Student: The target is a STAS domain-containing protein from Streptosporangiales, possibly a single domain of it: MTTGRLRITETEVDSRVSVVTVGGDLDMDTCHLLQAALARARPRVAIDLAALTSADSYGLTVLLATHRHAQAAGGRALVCGTGDLMRALFRQRGLDRVLELRATLEEAVAELRAL

The starting binder is a nanobody, numbered sequentially along its chain: DVQLVESGGGLVQAGGSLRVSCAASGRTFSTHAMGWFRQAPGKEREFVAAIHWFLDYTYYADSVKGRFTISRDSAKNTVYLQMNSLKPEDTAVYYCAADRDFLTIALSQLDGVDYWGQGTQVTVSS

Modelled complex:
């Protein structure tokens, strides 16, 4: 789904695993679109940020909320595809200590399917 | 310049419940995420719970999850922390905090917090 400055693709890999790809700007005006996509996702979700160009505190809050929601639901959320700028932002805000980061989407999906 | 006022602290037996309140100015309440921290004697101030002013999000420390509930009352510009199944380990001064960035509160970036309350004592006896 492409909605202005944010592009989201949702893929169900199997009955328990989803992939959500996020591109563009994740901010106050767009973060609700990611919230909705993640609410539709299977309990195990890989969130691919490779095409993400910017994120503000609202966007980062949605990522944090998804991690906690997945754990509470007995699932998992893995975040992947982060570039150097986004990884630095996560470290600055302390998100790297909470979010489960993986280098690639392939790794994240393989891990989620093996659970 | 007082922005946050806590109330509702007190003495309660283990296993009991208590609700603490944090009243904010209307402007702060409508533009800031709010949350609770606590500090026991001789310990570092630690995160308890946070609630977003706009998004429907709450976030809890693992030690209180399932026992404590944070909520908002927009009519009173007040955030509550309902504390159930209290343990002696919950004894602390409870501080209200507000910041325009939810993550400042939720991820315990204490030096970045815009406003702190004066604190309210909660004591849980055996």
């Amino acid at each position: 789904m492409t909605t202005g400055r944010l592009r989201i693709t949702e893929t169900e890999v199997d009955s328990r695993v989803s992939v959500v790809t996020v591109g563009g700007d994740l901010d106050m005006d767009t973060c609700h679109l990611l919230q909705a996509a993640l609410a539709r996702a299977r309990p195990r979700v890989a969130i691919d940020l490779a095409a993400l160009t910017s994120a503000d505190s609202y966007g980062l809050t949605v990522l944090l909320a998804t991690h906690r929601h997945a754990q509470a639901a007995g699932g998992r959320a893995l975040v992947c595809g982060t570039g150097d700028l986004m990884r630095a932002l996560f470290r600055q805000r302390g998100l790297d200590r909470v979010l489960e980061l993986r280098a690639t989407l392939e790794e994240a999906v393989a891990e989620l399917r093996a659970l | 310049d007082v922005q946050l006022v806590e109330s509702g602290g007190g003495l309660v037996q283990a296993g009991g419940s208590l609700r603490v309140s944090c009243a904010a100015s209307g402007r702060t309440f409508s533009t800031h995420a709010m949350g609770w921290f606590r500090q026991a004697p001789g310990k570092e101030r630690e995160f308890v719970a946070a609630i977003h002013w706009f998004l429907d999000y709450t976030y809890y420390a693992d030690s209180v999850k399932g026992r404590f509930t944070i909520s908002r009352d927009s009519a009173k510009n007040t955030v509550y922390l309902q504390m159930n199944s209290l343990k002696p380990e919950d004894t602390a001064v409870y501080y209200c905090a507000a910041d325009r960035d939810f993550l400042t509160i939720a991820l315990s970036q204490l030096d970045g917090v815009d406003y702190w309350g004066q604190g309210t004592q909660v004591t849980v006896s055996s």

How does it sit?

Tutor: Every structure and outcome here is a computed prediction, untested by experiment. The nanobody meets a largely helical surface. In CDR2, His52, Trp53, Phe54 and Leu55 gather around the target's Tyr58, with Leu55 also reaching Thr61. The binder's Tyr57 hydrogen-bonds to the target's Gln35 and lies over Thr61, Val62 and Ala65, while its Tyr59 rests against Leu64 and Arg68. That target arginine forms a salt bridge with framework Asp62 and has the like-charged framework Lys65 nearby.

From CDR3, Phe102 touches the target's Thr61, Leu103 its Leu60, Leu64 and Arg93, and Leu107 its Leu95. The binder's Asp101 forms a salt bridge with Arg93, to which Thr104 and Gln109 also hydrogen-bond. This design is the first parent, the running best against which a mutant is judged.

Student: What does H52M+Y59R do?

Tutor: It is predicted to be very damaging, and the mutant cannot be placed reliably. CDR2 gives up the histidine against the target's Tyr58 and the tyrosine against Leu64 and Arg68. An arginine at 59 might be repelled by Arg68, though either change could be responsible.

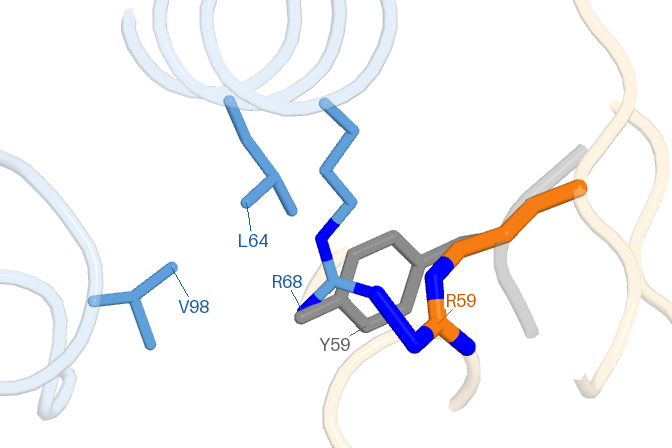
Y59R is shown near the target's Leu64, Arg68 and Val98, with the old side chain gray, the new one orange and target residues blue. Only one of the repeated predictions is pictured each time, with dashes for its possible hydrogen bonds; a bond that most other predictions lack is treated as absent in the text.

Student: And F102Q+L107I?

Tutor: Predicted affinity is far lower, with no dependable pose. Glutamine puts a polar amide where a ring meets the target's Thr61. Isoleucine stays hydrophobic but branches closer to the backbone than leucine, which may alter the fit against the target's Leu95.

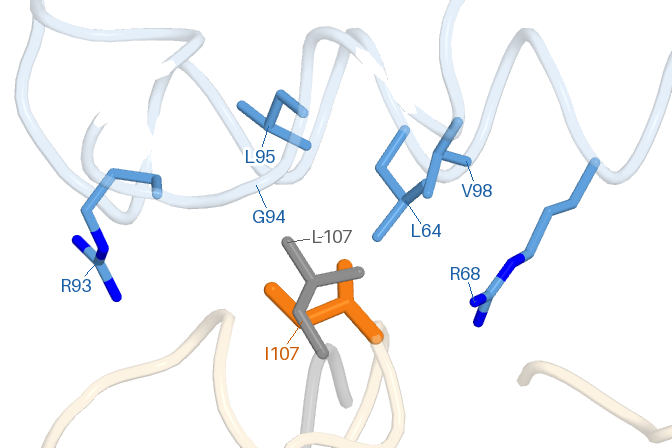
L107I is shown with the target's Leu64, Arg93, Gly94 and Leu95.

Student: How does L55K+Y57T fare?

Tutor: The predicted effect is strongly negative, and the binder's position becomes uncertain. Lysine brings charge to a leucine's place against the target's Tyr58 and Thr61. Threonine is probably too short to span Gln35 and Ala65 as the tyrosine does.

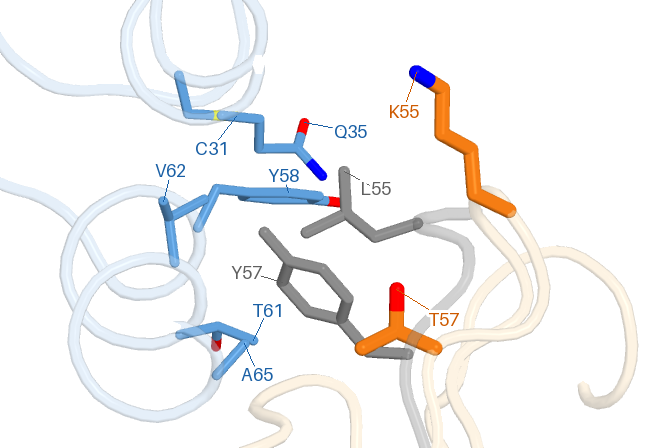
L55K+Y57T is overlaid on the parent's pose, near the target's Gln35, Tyr58, Thr61 and Ala65.

Student: What about L55F+Y57L, at the same positions?

Tutor: Predicted binding is reduced. Phe55 touches the target's Cys31, Gln35 and Tyr58 but leaves Thr61. Leu57 keeps only Ala65 and has no hydroxyl to offer Gln35, and the binder's His52 loses Tyr58. Hydrophobic replacements may be enough to hold a pose, but these leave the target's Thr61 and Val62 less covered.

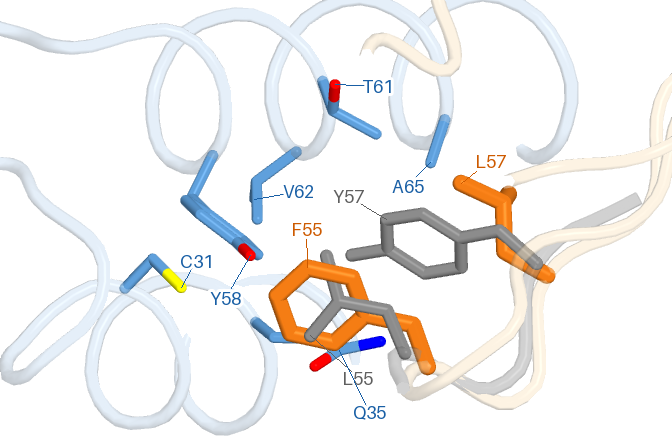
L55F+Y57L is shown with the target's Cys31, Gln35, Tyr58, Thr61, Val62 and Ala65.

Student: What happens with Y57Q+L107F?

Tutor: Predicted affinity falls steeply, and no trustworthy pose emerges. Glutamine can hydrogen-bond but lacks the flat ring that covers the target's Thr61, Val62 and Ala65. Phenylalanine may also crowd the spot beside the target's Leu95.

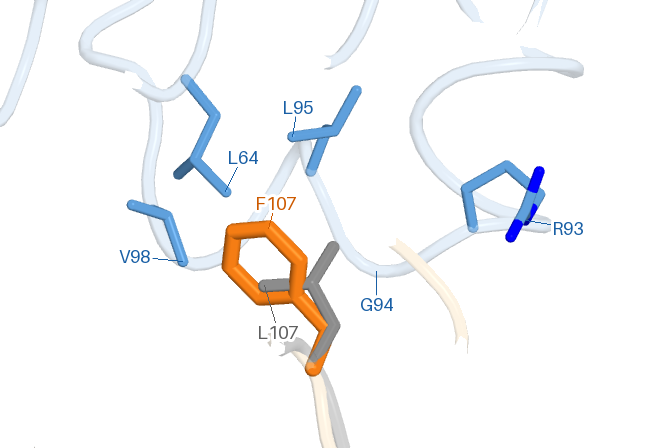
L107F is overlaid on the parent's pose, near the target's Leu64, Arg93, Leu95 and Val98.

Student: And F29S+V113I?

Tutor: The pair is predicted to be tolerated, with essentially no change. Neither position, in CDR1 and CDR3 respectively, contacts the target consistently before or after, which fits that result. The parent stays as it is.

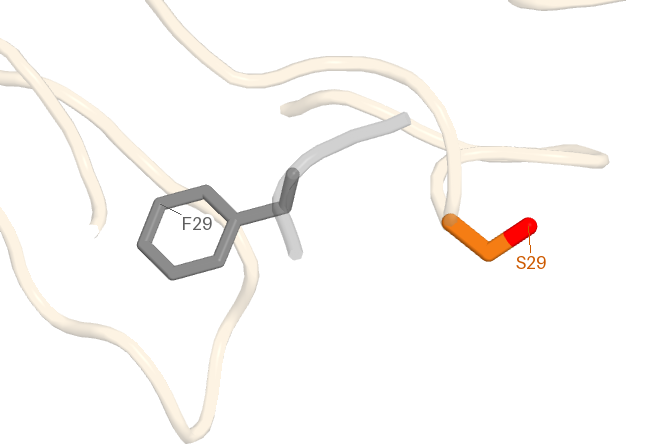
F29S is shown with the old binder laid onto the new pose and no target residue close enough to draw.

Student: What comes of T31I+A33G?

Tutor: Predicted binding is improved, and this mutant becomes the parent. Neither CDR1 position makes lasting contact with the target, in either form, but the binder's Asp101 gains a hydrogen bond to the target's Ser57. Removing a methyl group at 33 might let the neighboring loops settle differently, though the two changes cannot be separated.

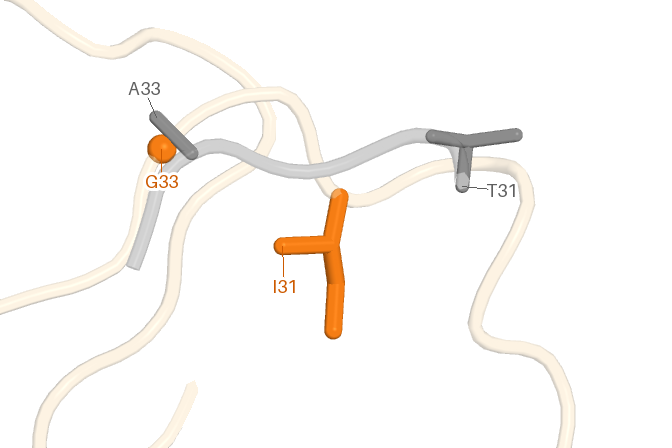
T31I+A33G is shown, with no target residue near enough to appear.

Student: How about W53L+F54G on that parent?

Tutor: It is predicted to be advantageous, and both changes are carried forward. In the parent it is made from, Trp53 no longer has a steady target contact and Phe54 only grazes the target's Tyr58. Leucine and glycine behave the same way, so contacts do not explain the gain. Less bulk or a more flexible CDR2 turn could be involved.

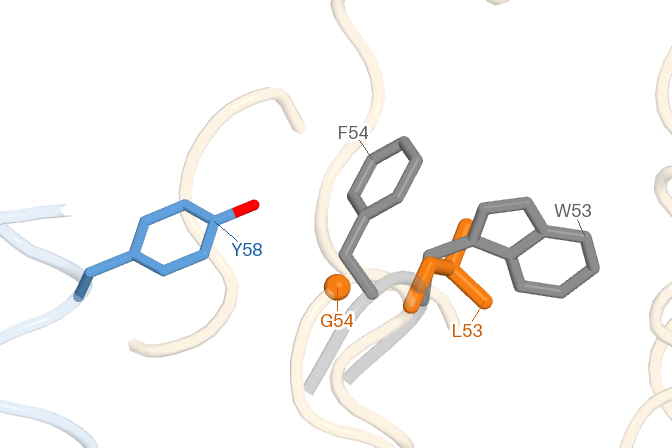
W53L+F54G is shown beside the target's Tyr58.

Student: What does F102Q+L107Q give?

Tutor: Much lower predicted affinity. Gln102 leaves the target's Thr61 to hydrogen-bond with Ser57, and Gln107 moves from Leu95 to Leu64. Other contacts rearrange: the binder's Ala106 gains a backbone hydrogen bond to Arg68, its Tyr59 trades Leu64 for Ala65, and its Gln109 loses the bond to Arg93's backbone. The new hydrogen bonds apparently do not repay the lost hydrophobic packing.

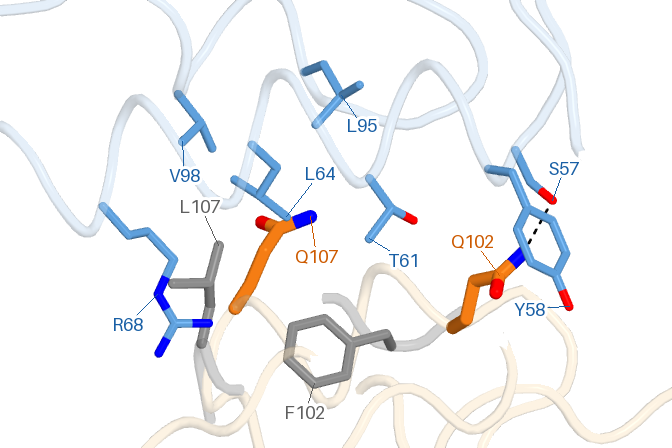
F102Q+L107Q is shown near the target's Ser57, Thr61, Leu64 and Leu95, with the old binder laid onto the new pose.

Student: And H52V+G54M?

Tutor: The predicted effect is negative, and large. His52 touches the target's Tyr58 and Thr61 in this parent, whereas valine keeps only Thr61. Met54 reaches the target's Met28 and Tyr58, and Phe102 and Leu103 pick up contacts too. Yet the binder's Tyr59 loses Leu64 and its Gln109 loses the Arg93 backbone bond, suggesting that the added packing comes with a less favorable seating.

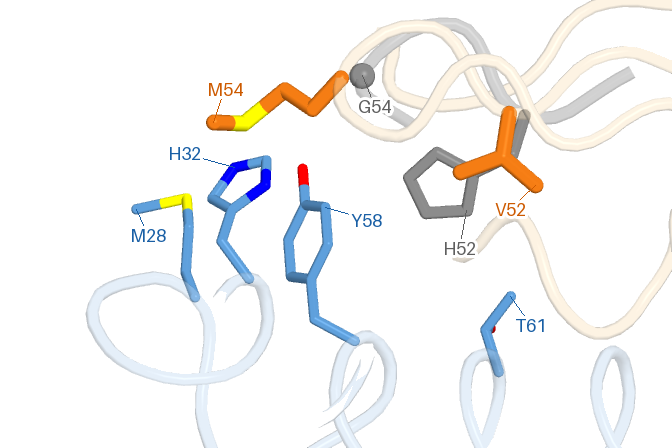
H52V+G54M is shown with the target's Met28, His32, Tyr58 and Thr61.

Student: What about D101T+L103P?

Tutor: That is predicted to be severely damaging, leaving the pose unresolved. Threonine cannot form Asp101's salt bridge with the target's Arg93. Proline removes the leucine that lies against the target's Leu60 and constrains the CDR3 backbone. Either could account for the result.

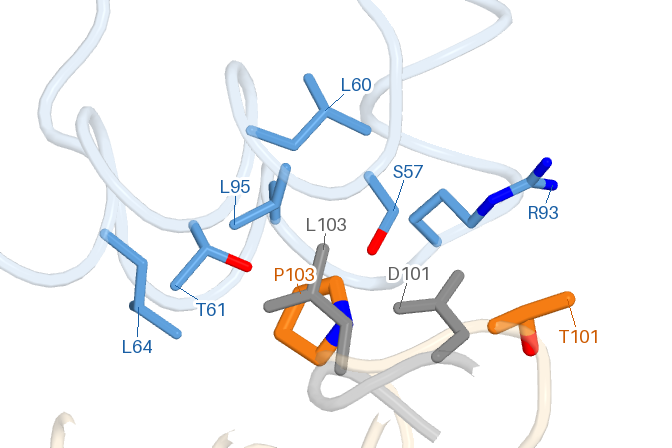
D101T+L103P is shown with the target's Ser57, Leu60, Arg93 and Leu95.

Student: How does G33A+T58P compare?

Tutor: Predicted affinity is lower. Neither binder position holds a steady target contact before or after, but Tyr57 loses the target's Thr61. Proline may distort the backbone next to that tyrosine. Restoring alanine at 33 could also undo the earlier gain, but this pair cannot establish that.

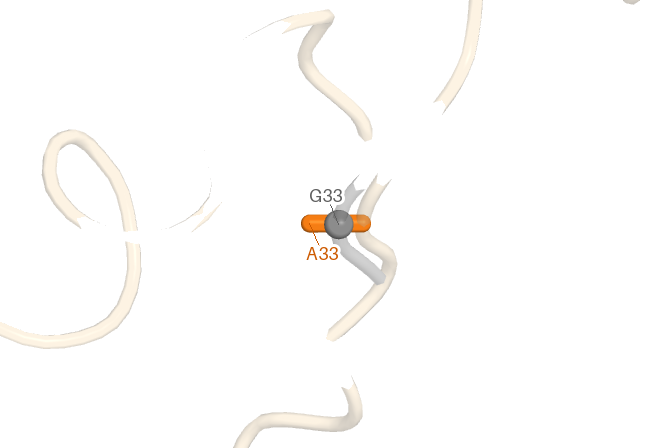
G33A is shown, with no target residue within drawing range.

Student: And L55M+Y57R?

Tutor: Predicted binding is greatly reduced, with no reliable placement. Methionine is a fairly conservative substitute for the leucine against the target's Tyr58 and Thr61. Arginine seems the harsher change, putting a flexible, charged chain where a ring covers Thr61 and Ala65 and bonds to Gln35.

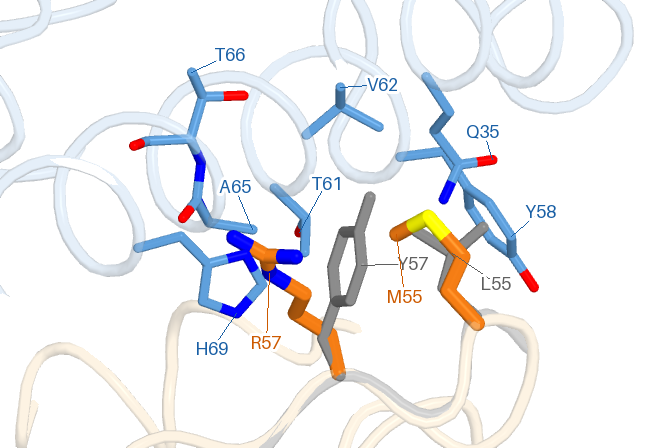
L55M+Y57R is overlaid on the parent's pose, near the target's Gln35, Tyr58, Thr61 and Ala65.

Student: What if it is Y57R+D101S?

Tutor: Again the predicted effect is strongly negative and the pose is uncertain. Serine removes the charge that pairs with the target's Arg93, while the tyrosine over Thr61 and Ala65 is gone too. Arg57 is common to both mutants, which casts suspicion on it without isolating it.

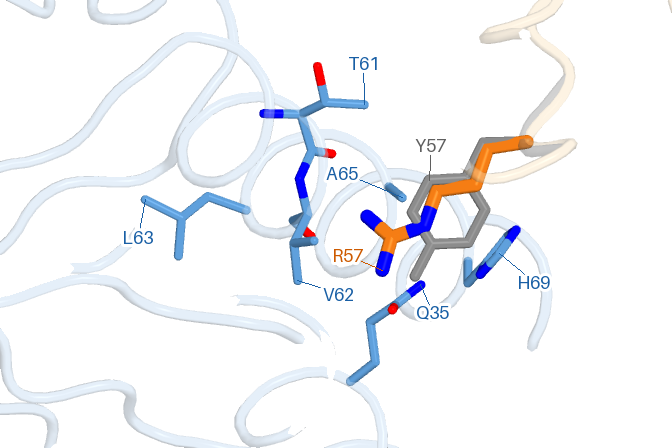
Y57R is overlaid on the parent's pose, near the target's Gln35, Thr61, Val62 and Ala65.

Student: What is the result of G54E+F102D?

Tutor: A large drop in predicted affinity. Glu54 lies against the target's Tyr58 and the binder's Leu55 gains Cys31, but Asp102 only brushes Thr61, where the phenylalanine made firm contact. The binder's Gln109 also loses its bond to Arg93's backbone. Neither acid gains a salt bridge, so partly shielding them from water may cost more than it returns.

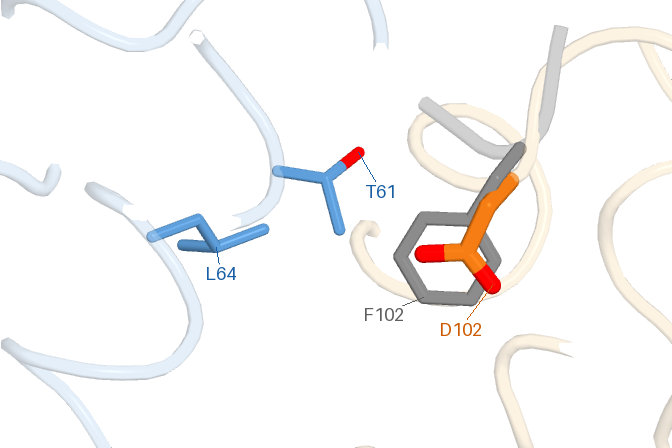
F102D is shown beside the target's Thr61 and Leu64.

Student: And L103F+L107I?

Tutor: It is predicted to be highly damaging. Phe103 extends beyond the target's Leu60 to Ser57, Arg93 and Leu95, while Ile107 leaves Leu95 for Leu64, Gly94 and Val98. The binder's Lys65 even moves away from the like-charged Arg68. These contacts do not readily explain the loss, though the patch may suit leucine's shape in particular.

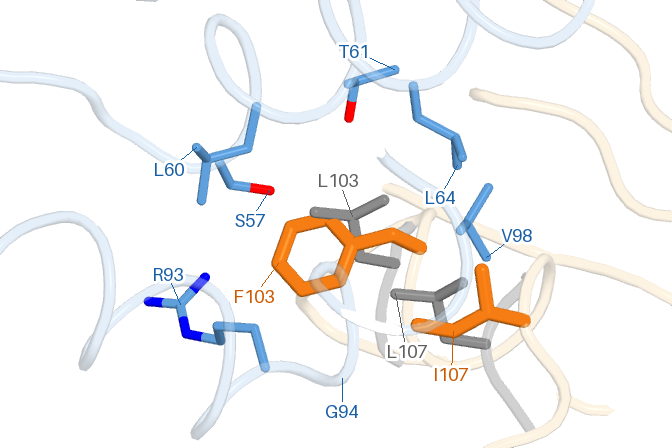
L103F+L107I is shown with the target's Ser57, Leu60, Leu64, Arg93, Gly94 and Val98.

Student: How does L55A+Y57I do?

Tutor: Predicted binding is sharply reduced, and the mutant has no convincing pose. Alanine offers little surface to the target's Tyr58 and Thr61, and isoleucine lacks tyrosine's reach and its hydroxyl for Gln35. Being hydrophobic does not seem sufficient at these positions.

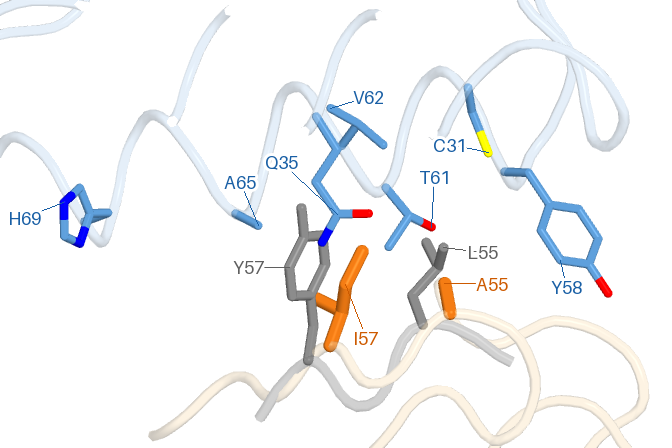
L55A+Y57I is overlaid on the parent's pose, near the target's Gln35, Tyr58, Thr61 and Ala65.

Student: What about Q109R+G112D?

Tutor: Predicted affinity is higher, so this becomes the parent. Gln109 hydrogen-bonds to the side chain and backbone of the target's Arg93, whereas Arg109 lies along Arg93 and bonds to the backbone of Gln92. Arginine's length may suit this edge, and arginines can stack despite their like charge. Asp112 has no steady target contact, like the glycine before it, but an indirect contribution remains possible.

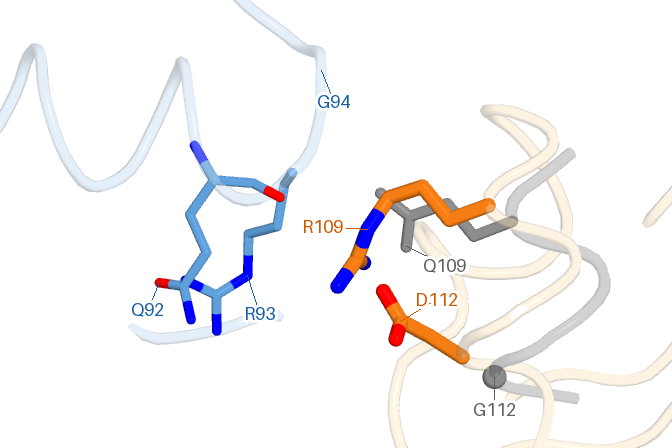
Q109R+G112D is shown with the target's Gln92, Arg93 and Gly94.

Student: Which design is best overall?

Tutor: The one carrying T31I+A33G, W53L+F54G and Q109R+G112D. Its predicted binding is greatly improved over the start, and its interface is modelled with confidence: DVQLVESGGGLVQAGGSLRVSCAASGRTFSIHGMGWFRQAPGKEREFVAAIHLGLDYTYYADSVKGRFTISRDSAKNTVYLQMNSLKPEDTAVYYCAADRDFLTIALSRLDDVDYWGQGTQVTVSS

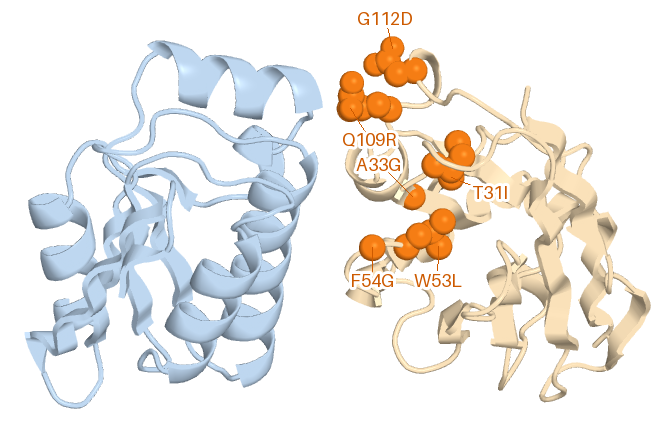
The whole final complex is shown with the target pale blue, the binder pale orange and the side chains that differ from the start as orange spheres.

Student: So what does this target want from a binder?

Tutor: The predictions favor ring-bearing and hydrophobic side chains along its helical face. The binder's His52 and Leu55 meet the target's Tyr58 and Thr61, and in the final design its His32 hydrogen-bonds to Tyr58. The binder's Tyr57 covers Thr61 and Ala65; its bond to Gln35 is absent from the final model, so the ring may matter more. Tyr59 covers the target's Leu64 and Arg68. In CDR3, the favored set is Phe102 on the target's Thr61, Leu103 on Leu60, Arg93 and Leu95, and Leu107 on Gly94 and Leu95.

Around that core, they favor acids opposite the target's arginines, Asp101 for Arg93 and Asp62 for Arg68, with Asp101 also bonding to Ser57 and Arg109 reaching Gln92's backbone. The gains come from pairs that leave the core residues intact, including those that put glycine at binder positions 33 and 54.

They disfavor replacing Tyr57 or Asp101, putting polar groups at 102 or 107, reshaping the CDR3 leucines, and introducing proline at 58 or 103. All these changes come in pairs, so individual blame is uncertain, and extra contacts alone do not signal higher predicted affinity.